# Mutating an antibody against a Clostridium substrate-binding protein

The target is a branched-chain amino acid ABC transporter substrate-binding protein from Clostridium.

Target sequence: MAVSDKDKIDSIGTDSGFGNIILTIDDDLSWRNEYDHLNILQDKINSYLEFIDNGELYKNYPDAEGKRIEILINFKNGITPKCQAYLNRVRNKLIILGINVVYNIED

Starting antibody Fv, with heavy (HC) and light (LC) chains each numbered sequentially: VH: EVQLVQSGAEVKKPGSSVKVSCKASGYRSFNGIIHWVRQAPGQGLEWIGEIVALPGTAKYNQKFKDRATLTVDKSTSTAYMELSSLRSEDTAVYYCARETIGIFYKSLAVWGQGTLVTVSS VL: DIQMTQSPSSVSASVGDRVTITCKASQSTGYSPAWYQQKPGKSPKLLIYKNSNLQSGVPSRFSDSGSGTDFTLTISSLQPEDFATYFCQQYDDSTLTFGGGTKVEIK

Every structure and every change in binding described here is computed rather than measured.

Round 1. The mutations are HC I to N at position 103 and LC Y to K at position 49. Honestly, the prediction looks like a large step backward. HC I103 rests against target N46, L49, Y86, V90 and L94, a mostly hydrophobic patch that probably suits asparagine poorly. The mutant has no reliable pose, however, and the LC mutation may contribute.

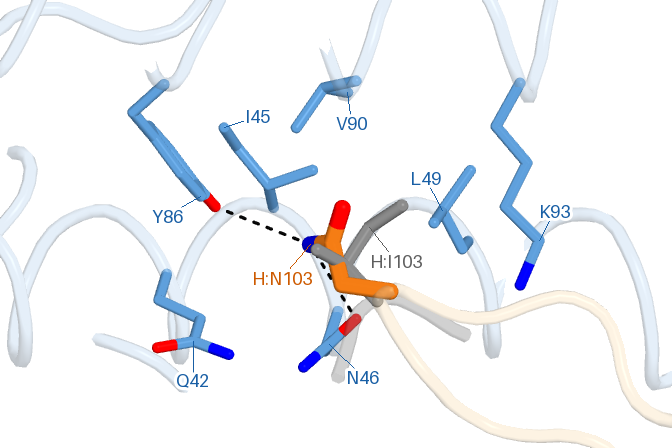
HC I to N at position 103 (old side chain gray, new orange), with target Q42, I45, N46, L49, Y86, V90 and K93 in blue. Dashes in these pictures mark polar contacts in a single prediction; the text follows the consensus of the predictions, so the two can differ.

Round 2. With HC R to G at position 28 and LC D to S at position 93, predicted engagement is comparable to the incumbent's, so neither is kept. Neither original residue holds a steady contact. The HC G28 backbone gains a hydrogen bond to target E65, but HC G102 and I103 lose theirs, so gains and losses may cancel.

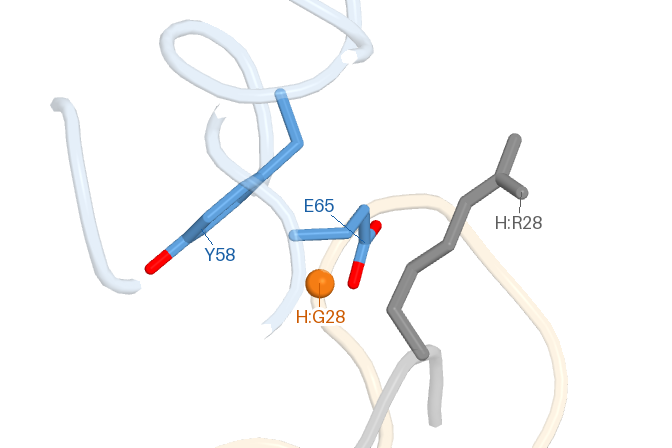
HC R to G at position 28, with target Y58 and E65.

Round 3. HC V to W at position 52, T to K at position 100 and I to H at position 101, applied with LC D to E at position 93, yield a far looser predicted binder that cannot be placed confidently. In the incumbent, HC V52 touches target I96, and HC I101 lies against target L49, D53 and L97. Bulk at the first site or polarity at the second could spoil the fit.

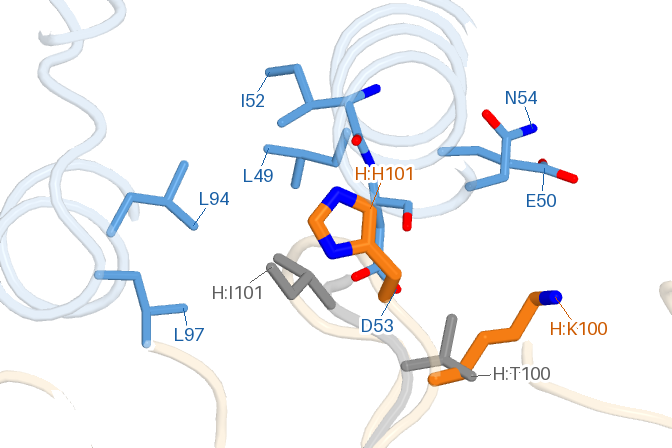
HC I to H at position 101 and T to K at position 100, overlaid on the incumbent's pose near target L49, E50, D53 and L97.

Round 4. The mutant with HC P to Y at position 55 and T to R at position 100 looks like an improvement in the model and becomes the incumbent. The tyrosine reaches target I96, where proline makes no lasting contact. The arginine only grazes target E50 and D53, though its charge may complement them. Either mutation could be responsible.

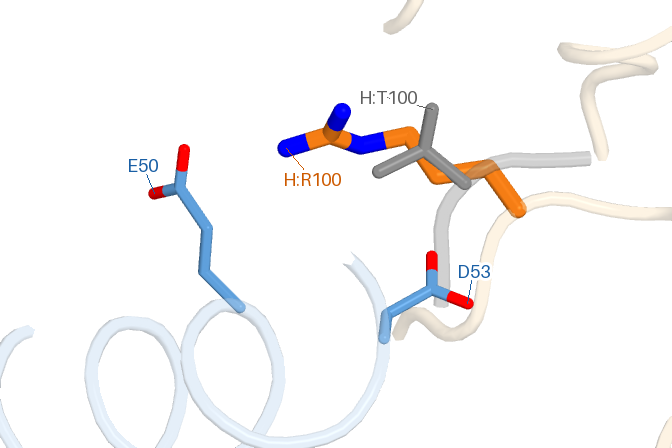
HC T to R at position 100, with target E50 and D53.

Round 5. HC I to F at position 101 and I to L at position 103 improve predicted engagement, and both carry forward. The phenylalanine keeps the old contacts and adds target I99. The leucine meets target I45, V90 and L94, and its backbone hydrogen-bonds to target N46. Better hydrophobic fit seems to outweigh a lost salt bridge between HC E99 and target K93.

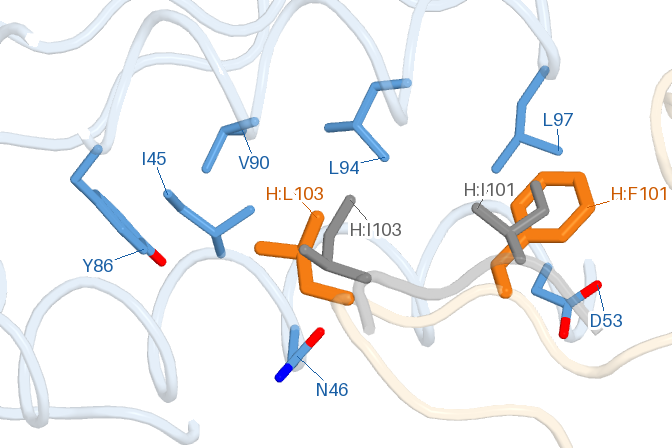
HC I to L at position 103 and I to F at position 101, with target I45, N46, D53, V90, L94 and L97.

Round 6. HC N to K at position 31 and LC D to Y at position 92 yield a binder expected to be looser. The lysine gives up asparagine's hydrogen bond to the target L97 backbone, and HC F101 loses target L49. These losses may explain the decline, since LC position 92 has no stable contact in either form.

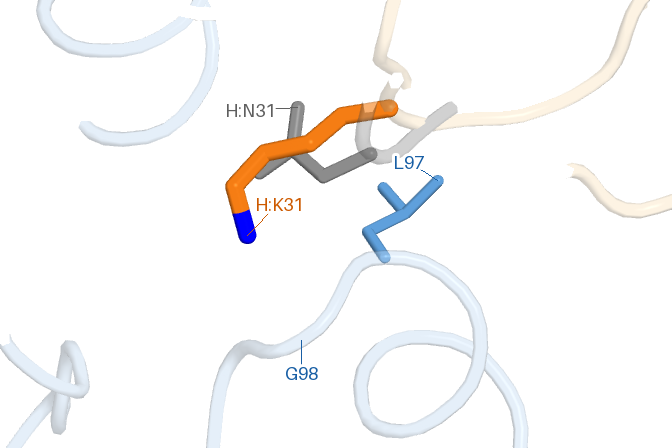
HC N to K at position 31, with target L97 and G98.

Round 7. Next come HC Y to H at position 27 and R to H at position 100. Honestly, the modelled mutant looks like a step backward. HC H27 still touches target Y58. HC R100, which by now forms a salt bridge with target E50, gives way to a hydrogen-bonding histidine, suggesting that a full positive charge helps here.

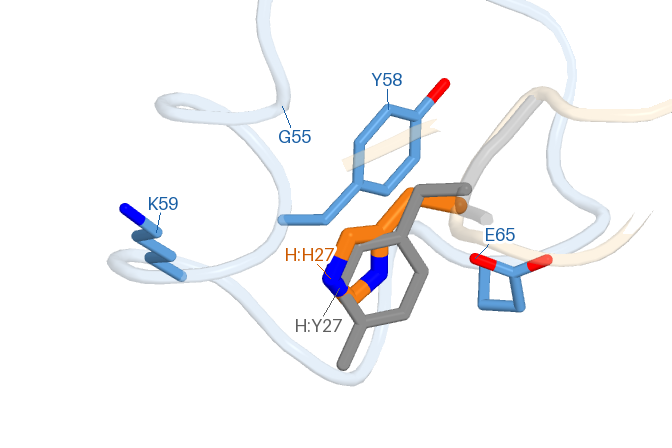
HC Y to H at position 27, with target G55, Y58, K59 and E65.

Round 8. With HC R to L at position 28, N to K at position 31, L to N at position 54 and F to S at position 104, predicted engagement falls sharply. HC F104 covers target R89, V90 and K93, whereas serine hardly reaches the surface. That loss is a plausible cause, although HC position 31 also loses its hydrogen bond and HC V52 leaves target I96.

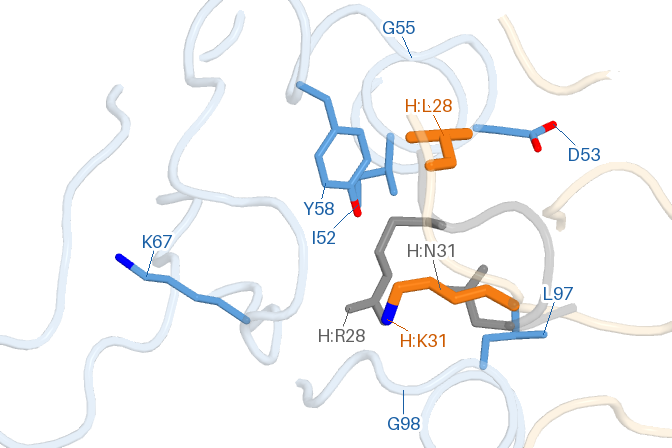
HC R to L at position 28 and N to K at position 31, with target G55, Y58, K67 and L97.

Round 9. HC Y to H at position 27 and F to N at position 101 yield a much looser binder in the prediction. The histidine retains target Y58. The asparagine hydrogen-bonds to target D53 but loses target L49 and I99, so a polar bond appears to be a poor trade for hydrophobic packing.

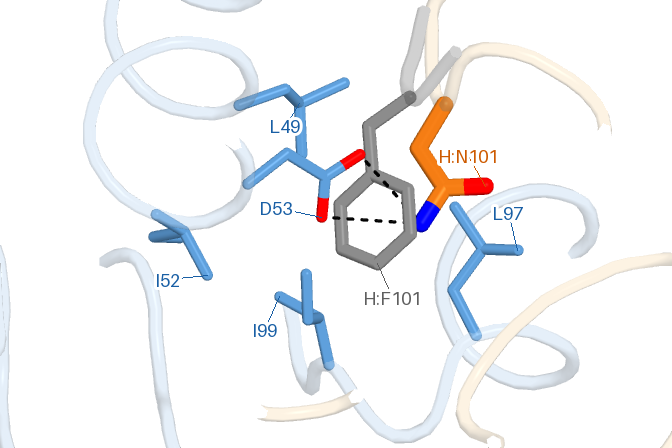
HC F to N at position 101, with target L49, I52, D53, L97 and I99.

Round 10. The mutant combining HC L to V at position 54, R to K at position 98, L to K at position 103 and F to L at position 104 looks like a major predicted setback, with no dependable pose. Placing a charge where HC L103 meets target I45, V90 and L94 is probably costly. The salt bridge from HC R98 to target D53 may also suffer.

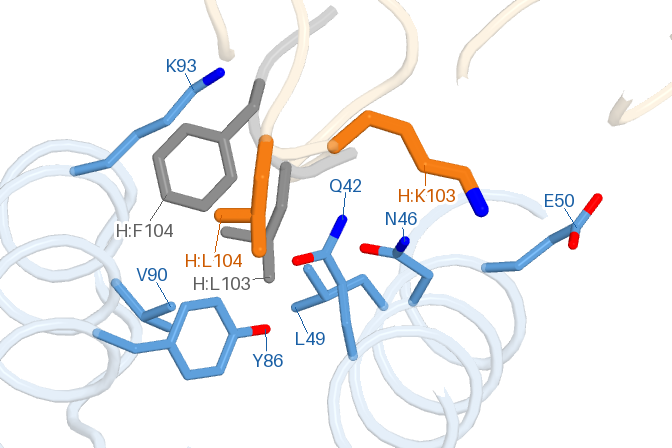
HC F to L at position 104 and L to K at position 103, with target Q42, N46, Y86, V90 and K93.

Round 11. HC Y to A at position 27, L to V at position 54 and F to A at position 101, with LC K to R at position 50, greatly reduce predicted engagement and leave the pose uncertain. Alanine probably cannot replace the rings of HC Y27, against target Y58, and HC F101, against target L49, D53, L97 and I99.

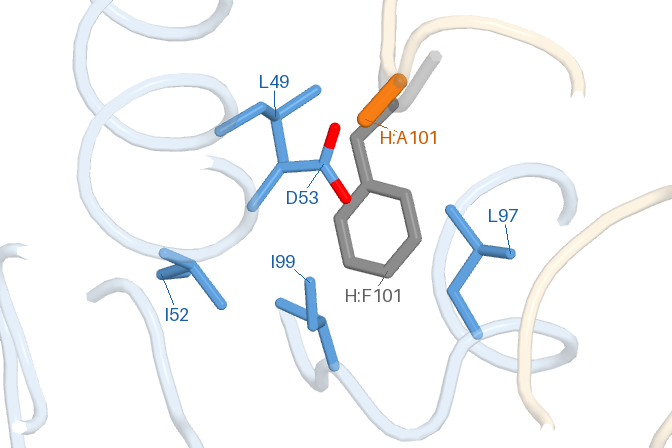
HC F to A at position 101, with target L49, I52, D53, L97 and I99.

Round 12. HC R to G at position 28, N to K at position 31 and G to L at position 102, with LC Y to F at position 91, yield a tighter predicted binder and a new incumbent. HC L102 settles against target N46, which glycine only brushes, and HC G28 trades target Y58 for a backbone hydrogen bond to target E65. HC K31 again loses asparagine's bond, so that bond seems dispensable here. No mutation can take sole credit.

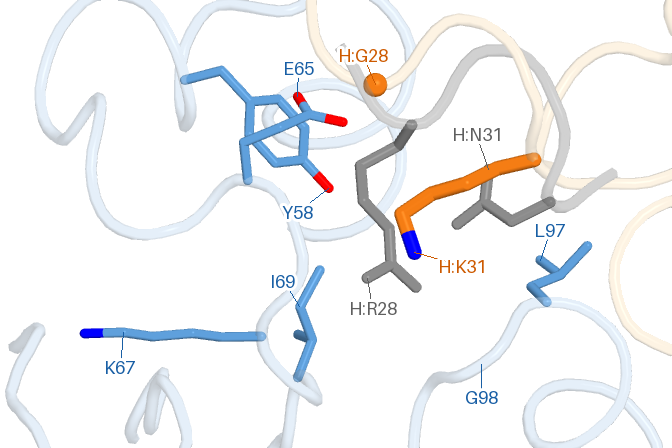
HC R to G at position 28 and N to K at position 31, with target Y58, E65, I69 and L97.

Round 13. The mutations are HC G to V at position 28, L to N at position 54, F to L at position 101 and L to F at position 103. Honestly, the prediction looks far worse, and no convincing pose emerges. HC positions 101 and 103 stay hydrophobic, so shape may matter: leucine could underfill the site at target L49 and I52, while phenylalanine could crowd target V90.

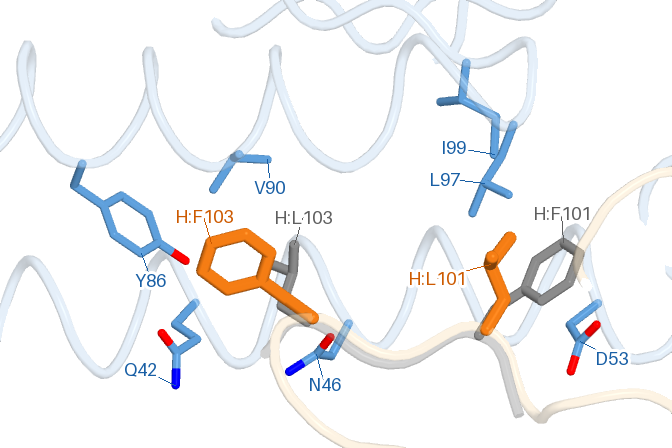
HC L to F at position 103 and F to L at position 101, with target N46, D53, Y86, V90 and L97.

Round 14. With HC I to F at position 33 and L to F at position 103, computed engagement drops steeply, again without a trustworthy pose. HC I33 already touches target I96, and HC L103 fits among target I45, V90, K93 and L94. Either site may lack room for a ring.

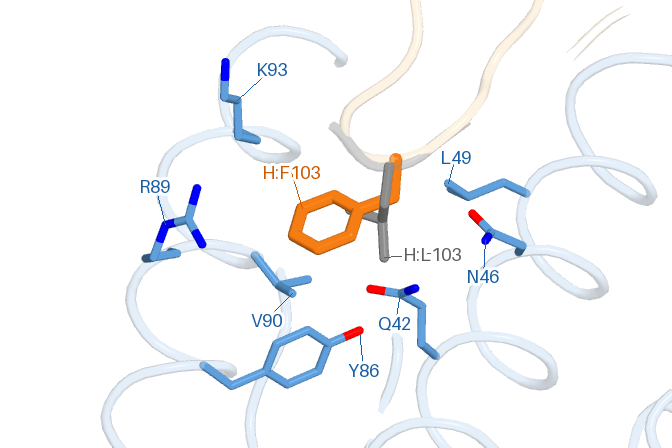
HC L to F at position 103, with target N46, L49, Y86, V90 and K93.

Round 15. HC L to Y at position 54 and L to N at position 102, applied to the incumbent, yield a looser predicted binder. HC position 54 only skims the target either way. Asparagine loses leucine's packing against target N46, which seems the likelier cause.

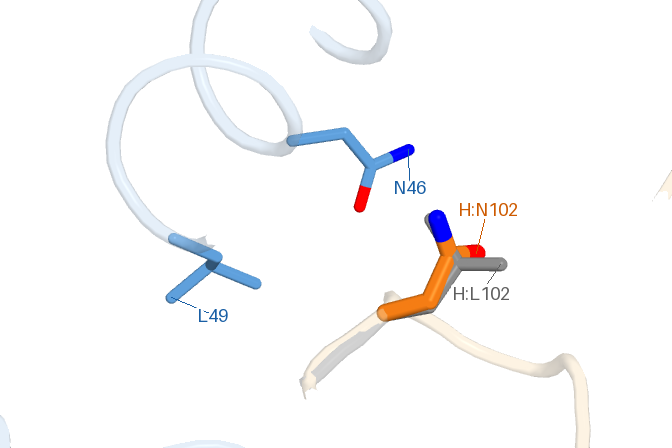
HC L to N at position 102, with target N46 and L49.

Round 16. The mutant with HC K to T at position 31, R to M at position 98, F to R at position 101 and L to F at position 102 looks like a large step backward in the model. HC M98 loses the salt bridge to target D53. HC R101 forms its own but gives up target L49 and I52, suggesting that charge pairing cannot replace the ring's packing.

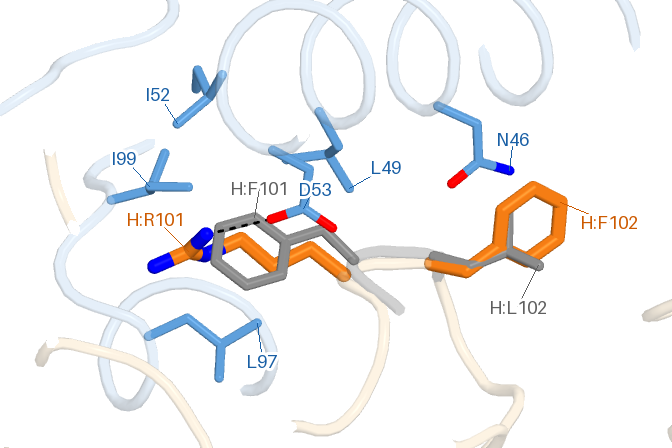
HC F to R at position 101 and L to F at position 102, with target N46, L49, I52, D53 and L97.

The best design is the round 12 incumbent, predicted to bind far better than the start. It combines the mutations of rounds 4, 5 and 12.

Final sequence: VH: EVQLVQSGAEVKKPGSSVKVSCKASGYGSFKGIIHWVRQAPGQGLEWIGEIVALYGTAKYNQKFKDRATLTVDKSTSTAYMELSSLRSEDTAVYYCARERFLLFYKSLAVWGQGTLVTVSS VL: DIQMTQSPSSVSASVGDRVTITCKASQSTGYSPAWYQQKPGKSPKLLIYKNSNLQSGVPSRFSDSGSGTDFTLTISSLQPEDFATYFCQQFDDSTLTFGGGTKVEIK

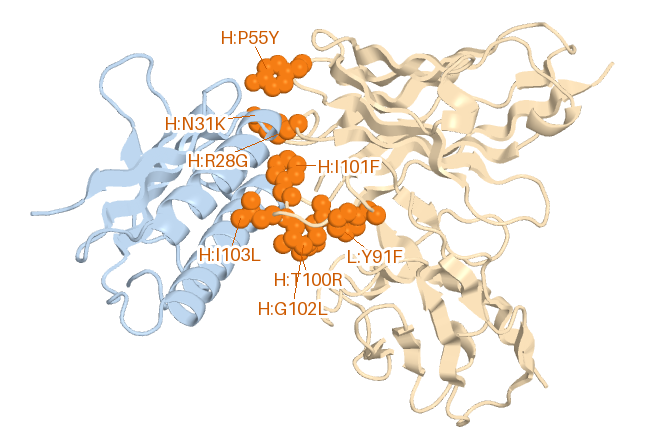
The final complex, with the target pale blue, the antibody pale orange and side chains that differ from the start as orange spheres.

The predictions favor a hydrophobic core in the third HC binding loop. HC position 101 suits phenylalanine against target L49, I52 and L97, and HC position 103 suits leucine against target I45, V90 and L94. Beside them, HC L102 meets target N46 and HC F104 covers target R89 and V90.

Around that core, they favor arginines at HC positions 98 and 100, near acidic target D53 and E50. HC I33, V52 and Y55 supply nonpolar surface for target I96, while HC Y27 rests on target Y58 and the HC G28 backbone bonds to target E65.

They disfavor polar, charged or smaller replacements for HC F101, polar, charged or aromatic ones for HC L103, and removing the ring of HC F104. Because every round combines mutations, these individual preferences remain inferences.